The target is a CheW-like domain-containing protein from Alicyclobacillus ferrooxydans. The site lies mostly on its strands and an adjoining helix, where nonpolar side chains sit among charged ones.

Target sequence: MGKEQNGVTTAEQHIGVQVNNEHYAIPILDVHEIIRMLDITYVPDTRTSVLGVINLRGKTIPVMSLSERLGFSAEEYTPHTRIVVVACDEGEIGVIVDSVNEVLSFNDIQPSPENGKVEYLLGIGVKGNVLMSILDLKQLVSC

Starting nanobody: QVQLQESGGGLVQPGGSLRLSCAASGTTLSSNIGGWYRQAPGKERELVASILRRGYGLYAESVEGRFTISRDNVKNTLYLQMNSLKPEDTAMYYCRDFTRDSWGQGTQVTVSS

Predicted structure:
Amino acid sequence: MGKEQNGVTTAEQHIGVQVNNEHYAIPILDVHEIIRMLDITYVPDTRTSVLGVINLRGKTIPVMSLSERLGFSAEEYTPHTRIVVVACDEGEIGVIVDSVNEVLSFNDIQPSPENGKVEYLLGIGVKGNVLMSILDLKQLVSC
Amino acid sequence: QVQLQESGGGLVQPGGSLRLSCAASGTTLSSNIGGWYRQAPGKERELVASILRRGYGLYAESVEGRFTISRDNVKNTLYLQMNSLKPEDTAMYYCRDFTRDSWGQGTQVTVSS
Repeated sequence: MGKEQNGVTTAEQHIGVQVNNEHYAIPILDVHEIIRMLDITYVPDTRTSVLGVINLRGKTIPVMSLSERLGFSAEEYTPHTRIVVVACDEGEIGVIVDSVNEVLSFNDIQPSPENGKVEYLLGIGVKGNVLMSILDLKQLVSC
Repeated sequence: QVQLQESGGGLVQPGGSLRLSCAASGTTLSSNIGGWYRQAPGKERELVASILRRGYGLYAESVEGRFTISRDNVKNTLYLQMNSLKPEDTAMYYCRDFTRDSWGQGTQVTVSS
């Protein structure tokens, strides 16, 4: 049901991403930039899904696998693979997604199922017949 | 005060091209997320394209491959290049600065066979 429809404004835009053949949405204002894959240098890190670091214009930025963070196995990179950069209080972190597809505004935002209260889900976006889970990237990367 | 002024609309035949411009004053587009929306008569305003702070363009599925958003930081102007236009693209087109939550007044695009 559209319980959160009244809380959703036409001002909100989302970016569609693909991870493990699943289609997710990310609020556009949570995204600092989107870049192509860069070479990853492994560096030990206590965060489970952090693979290492990349050099983004001279800055060393940690990079996380969204597939692994969501509980899927790691996938091979393709020319469509992208890094979504999120700005945190202490710097930036990159999040690897299988592809970045479209930009959209949802007609309705529905709440997540109550028995599946997942902290990194902001809701379920509805546009026509399409439903997409809306991810809280900042929560997912622990920033 | 932020002001956005669209231009470049007009009447065009199917398959044609138009380039919309959005000149900004009172804000610097290079540090902002910008975008284009459109509204056909009797329909809600819908998102067409967005451009991120560092120039990455994103598109609604309905225009992917036909439209290109870009920004000229020197002229402080946002563009929408529209190719392979269809009658379904007929609408009033608005630019928007998402960071300042500002809108232009719109420019009409009419695609008529």

Every structure here is predicted, and every verdict on binding is computed from those structures rather than measured.

The nanobody engages mainly through its CDR2 loop, with help from CDR1, CDR3 and framework residues Y37 and L47. Each variant is built on the working design, the best so far, and compared with it. Residues belong to the nanobody unless marked as the target's.

What does L52G/Y56K do to the starting design? In CDR2, L52 rests on target I28 and I34, while Y56 meets target I34 and hydrogen-bonds to target R82. The pair is predicted to be severely damaging, leaving no reliable pose. Glycine probably empties a nonpolar contact, and lysine may repel the arginine.

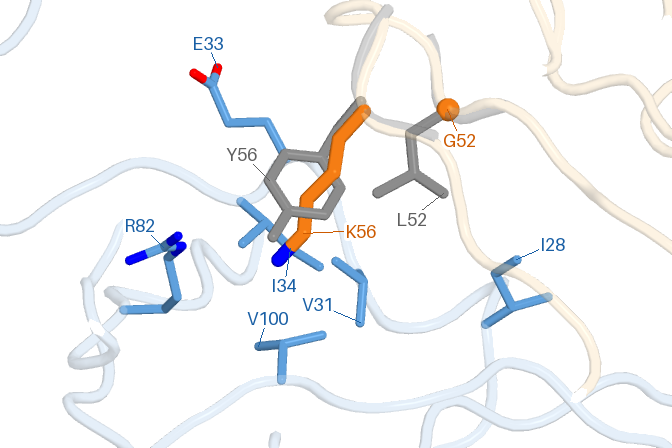
L52G/Y56K is laid onto the earlier pose, with old side chains gray, new ones orange and target residues, including I28, I34 and R82, blue. Throughout, dashed lines are the polar contacts of just the one model drawn; only those that persist from model to model count as bonds in the text.

How does L52E/R53V fare? L52 covers the target isoleucines, and its neighbor R53 grazes target H32. These swaps are predicted to diminish binding sharply, and no convincing complex forms. Burying glutamate against nonpolar side chains is a plausible cost, though valine may contribute.

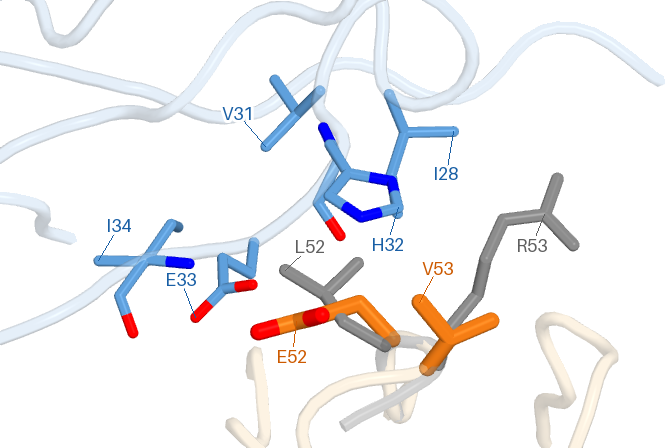
L52E/R53V is overlaid on the earlier pose beside target I28, H32 and I34.

What about I33S/R96N? I33 in CDR1 leans on target I28, and R96 in CDR3 brushes target T10. The variant is predicted to be highly damaging. Its placement is uncertain, perhaps because small, polar serine cannot cover the target isoleucine.

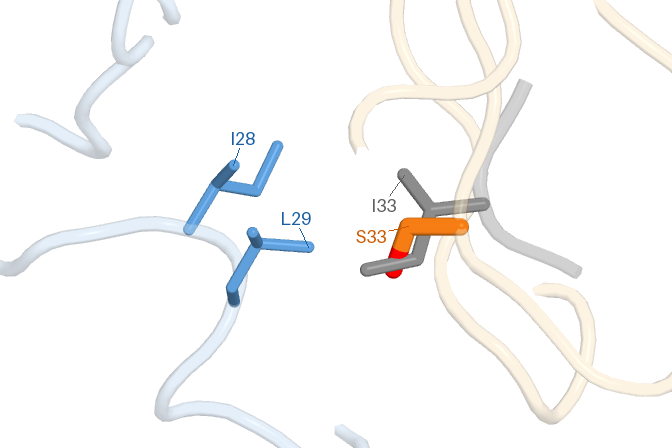
I33S is shown near target I28 and L29.

What happens with L52V/L58M? L52 contacts target I28 and I34, and L58 lies against target I15 and V103. Binding is predicted to be greatly diminished, with no dependable pose. Both replacements are nonpolar, so reach and shape probably matter too.

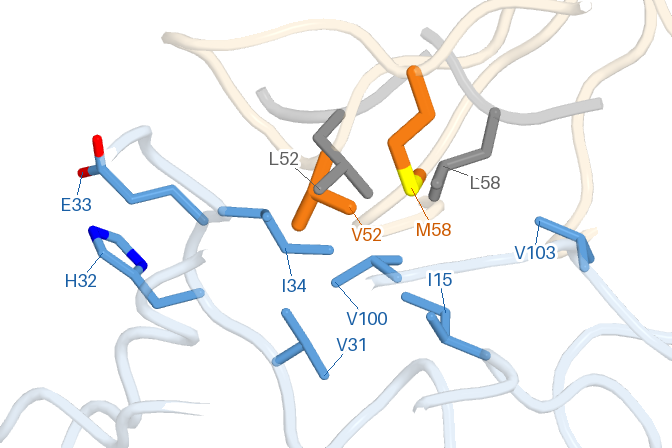
L52V/L58M appears with target I15, I34 and V103.

Where does R54Y/G57T lead? In CDR2, R54 forms a salt bridge with target E33 but also presses against positively charged target R57; G57 has no lasting contact. The pair is predicted to be advantageous and enters the working design. Y54 touches the same target residues, plausibly keeping the packing without the repulsion, though T57, still out of contact, may also help. Elsewhere, L47 gains a backbone hydrogen bond to target S105, R53 bonds to the backbone of target H32, and Y56 settles against target R82. Y37 loses its hydrogen bond to target Q13.

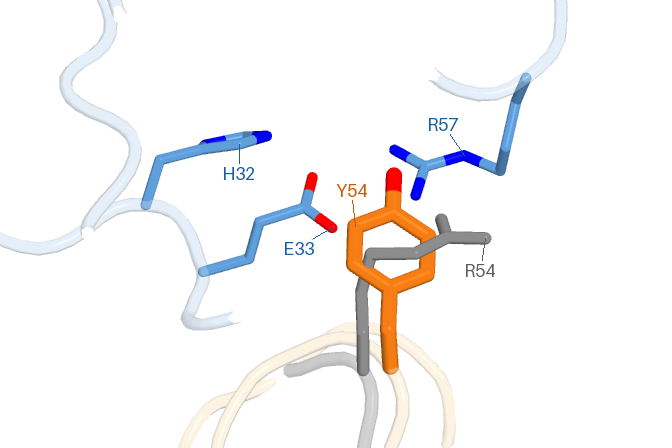
R54Y is drawn with target H32, E33 and R57.

What follows from Y56R/R96L? Y56 lies on target I34 and R82, hydrogen-bonding to the latter, while R96 skims target T10 and Q13. The swaps are predicted to be very damaging, and the nanobody finds no clear position. An arginine facing target R82 may be repelled.

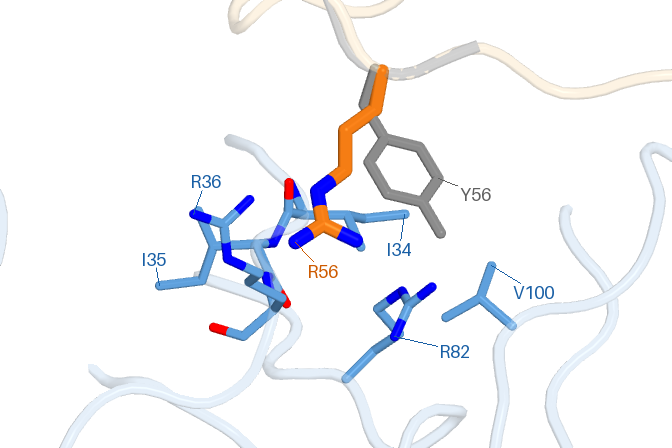
Y56R is placed on the earlier pose near target I34 and R82.

How does L58Y/Y59R compare? L58 nestles among target I15, V100 and V103, and Y59 makes a backbone-to-backbone hydrogen bond with target V103. This variant is predicted to diminish binding steeply. No trustworthy pose emerges, but a bulky tyrosine at 58 could disturb the neighboring backbone pairing.

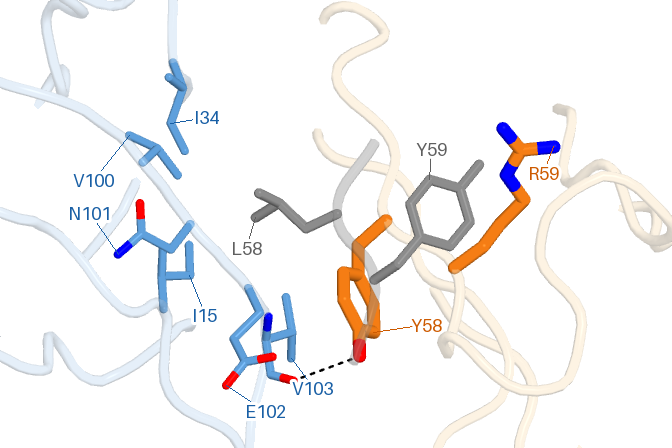
L58Y/Y59R is shown with target I15, V100 and V103.

What is the effect of R53T/R96L? R53 hydrogen-bonds to the backbone of target V31 and H32, whereas R96 has only glancing contacts. The predicted effect is severely damaging, with the pose unresolved. Threonine is probably too short to reach that backbone.

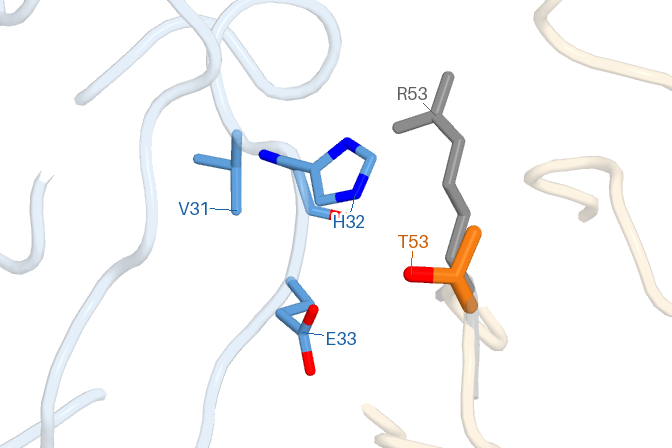
R53T is superimposed on the earlier pose by target V31 and H32.

And R53S/L58M? R53 holds the same target backbone, and L58 covers target I15, V100 and V103. Together the swaps are predicted to diminish binding greatly, giving no credible complex. Lost hydrogen bonds, a poorer methionine fit or both could be responsible.

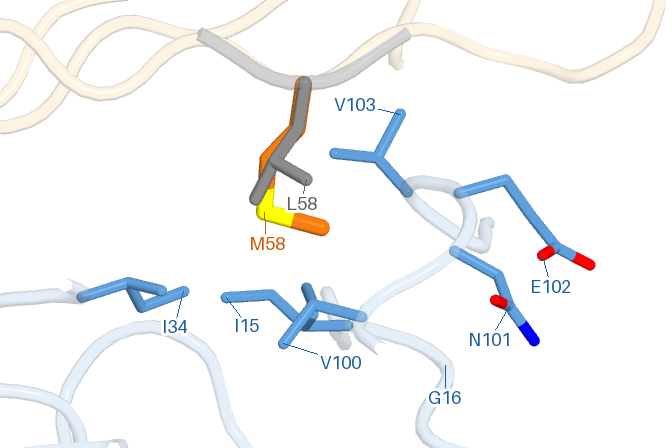
L58M is set on the earlier pose among target I15, V100 and V103.

What comes of Y56K/R96P? Y56 spans target I34 and R82, and R96 lightly meets target T10 and Q13. The combination is predicted to be highly damaging, and its docking is uncertain. Lysine replaces a ring with a possibly repulsive charge, while proline may distort the base of CDR3.

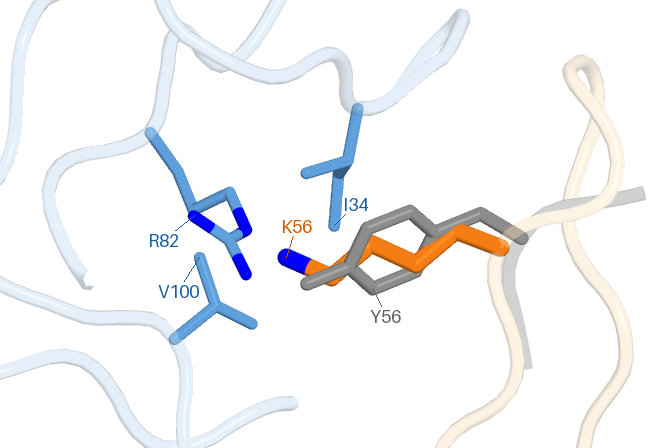
Y56K is laid over the earlier pose beside target I34 and R82.

How does Y54F/Y56G turn out? Y54 rests against target E33 and R57, and Y56 against target I34 and R82. Binding is predicted to be sharply diminished, without a settled pose. Losing the whole side chain at 56 seems costlier than losing a hydroxyl at 54, but the variant cannot separate them.

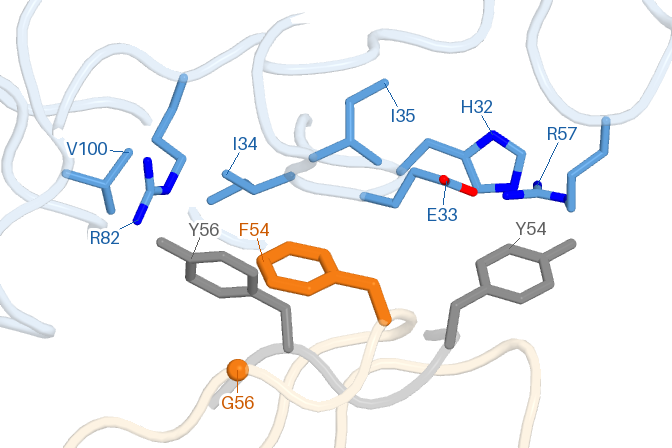
Y54F/Y56G appears beside target E33, I34, R57 and R82.

What does I33T/Y54E bring? I33 touches target I28, and Y54 lies along target E33 and R57. These swaps are predicted to be very damaging, and no reliable arrangement results. Threonine offers less nonpolar surface, and glutamate may be repelled by target E33 despite the nearby arginine.

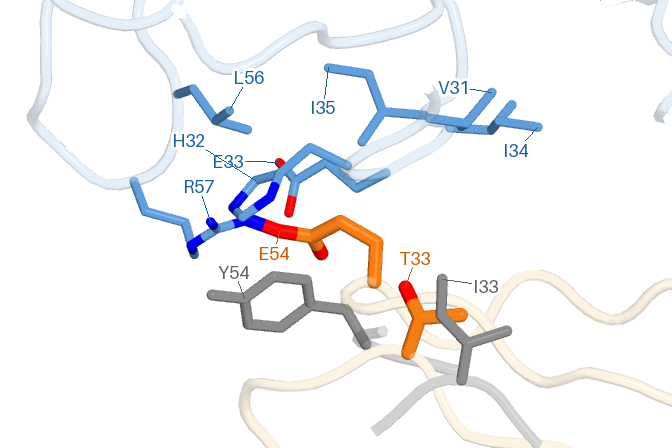
I33T/Y54E is pictured with target E33, I34 and R57.

What if the swaps are R53Q/Y56F? R53 hydrogen-bonds to the target backbone at V31 and H32, and Y56 to target R82. The pair is predicted to diminish binding severely, leaving the pose in doubt. Phenylalanine keeps the ring, which suggests that the hydroxyl, the arginine's bonds or both are important.

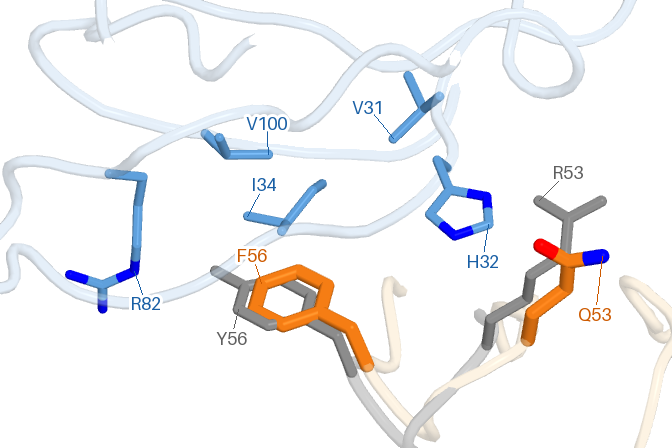
R53Q/Y56F is drawn near target V31, H32 and R82.

How does L52F/T99D fare? L52 sits on target I28 and I34, while T99 in CDR3 makes no persistent contact. This variant is predicted to boost binding and becomes the working design. F52 keeps both isoleucines and adds target V31, and L58 now also reaches target N101 and E102. The larger ring probably fills the nonpolar patch better, although D99, which has no stable partner on the target, could contribute indirectly.

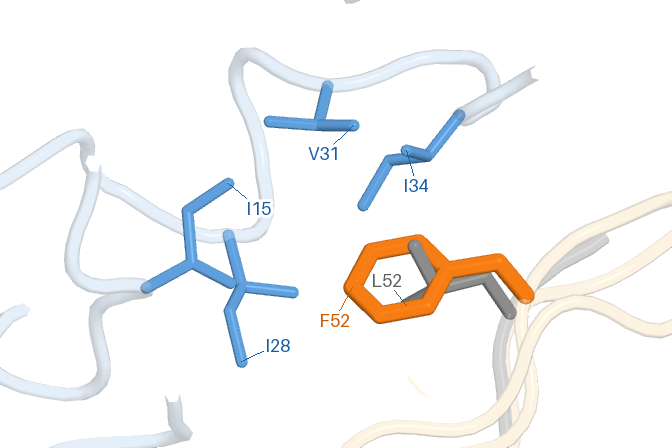
L52F is shown among target I28, V31 and I34.

What about T28I/S30G? Neither CDR1 residue consistently touches the target. The swaps are predicted to be tolerated, with no clear gain, so the working design stays. The replacements also remain out of contact, which likely explains the result.

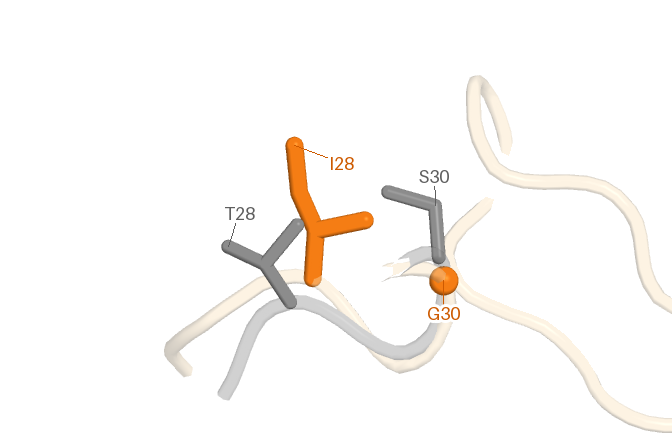
T28I/S30G is shown with no target residue close enough to draw.

What happens with T28I/G34V? Like T28, G34 in CDR1 lacks a regular target contact. This pairing is predicted to be strongly damaging. Neither new residue engages the target, yet R53 loses its packing on target H32 and its bond to that residue's backbone, and L58 leaves target N101. The effect appears indirect, and the contacts do not reveal its cause.

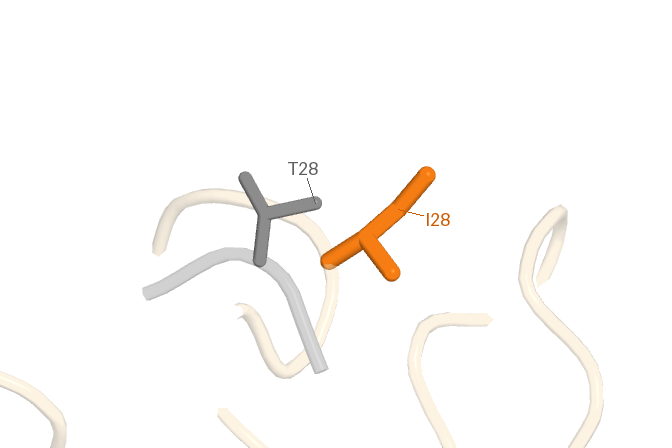
T28I appears with no target residue within drawing range.

Where does L58V/F98M lead? L58 contacts target I15 and the stretch from V100 to V103, while F98 in CDR3 now lies on target I28 and L29. Predicted binding is about unchanged, and the swaps are not kept. V58 retains target I15 and V103, M98 retains target I28, and E61 comes near the like charge of target E102. The surviving nonpolar contacts may be the ones that matter most.

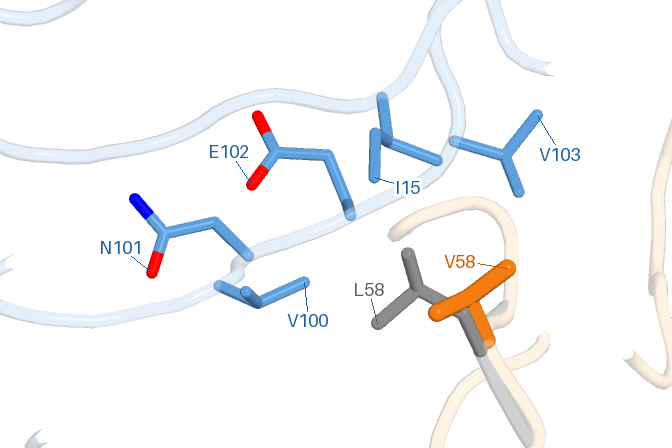
L58V is pictured beside target I15, V100 and V103.

What does S31D/G34V do? Both CDR1 positions lack sustained target contact. The variant is predicted to be tolerated, and the working design is retained. The new residues stay off the target, and L58 loses target N101. Since G34V and T28I are each tolerated with another partner, their joint penalty seems to depend on the combination.

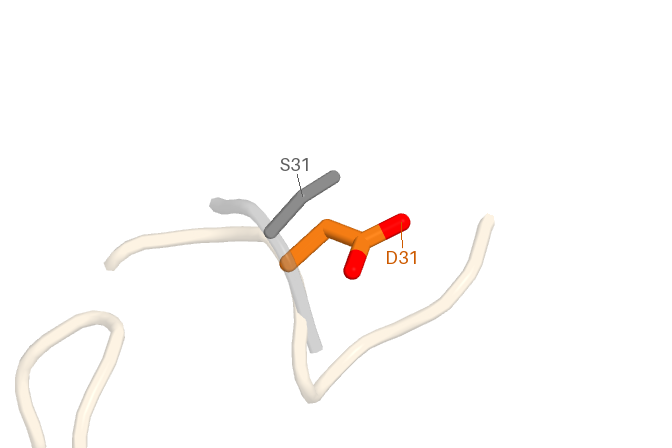
S31D is shown without any target residue near enough to include.

The best design overall carries L52F/R54Y/G57T/T99D. These swaps together are predicted to boost binding greatly over the start, and the interface is modelled with confidence.

Final nanobody: QVQLQESGGGLVQPGGSLRLSCAASGTTLSSNIGGWYRQAPGKERELVASIFRYGYTLYAESVEGRFTISRDNVKNTLYLQMNSLKPEDTAMYYCRDFDRDSWGQGTQVTVSS

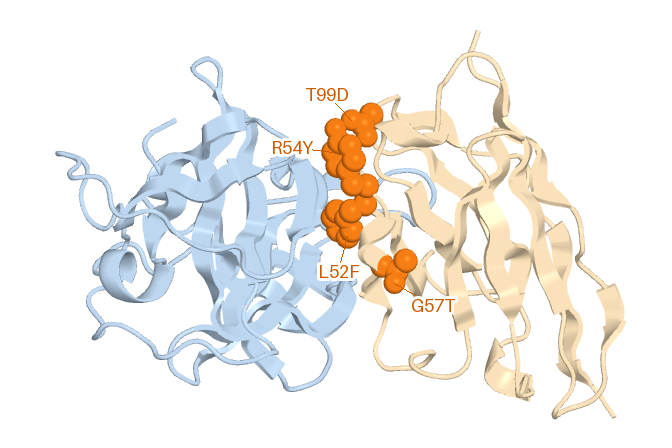
The whole final complex shows the target in pale blue and the nanobody in pale orange, with side chains that differ from the start as orange spheres.

What does this target want from a binder? The predictions favor a CDR2 that combines nonpolar packing with well-placed hydrogen bonds. Position 52 suits a large nonpolar side chain, with phenylalanine covering target I28, V31 and I34. Arginine at 53 reaches target H32 and its backbone. Tyrosine is favored at 54, across the opposite charges of target E33 and R57, and at 56, against target I34 and R82. Position 58 suits leucine or valine on target I15 and V103, beside the backbone bond from Y59 to target V103. Around this core, nonpolar I33 and F98 cover target I28, with methionine tolerated at 98, and framework Y37 and L47 meet target Q13.

The predictions disfavor variants with small or acidic residues at 52, shorter replacements at 53, glutamate at 54, a positive charge or loss of tyrosine at 56, methionine or tyrosine at 58, or small polar residues at 33. All swaps come in pairs, so each single-position preference remains an inference.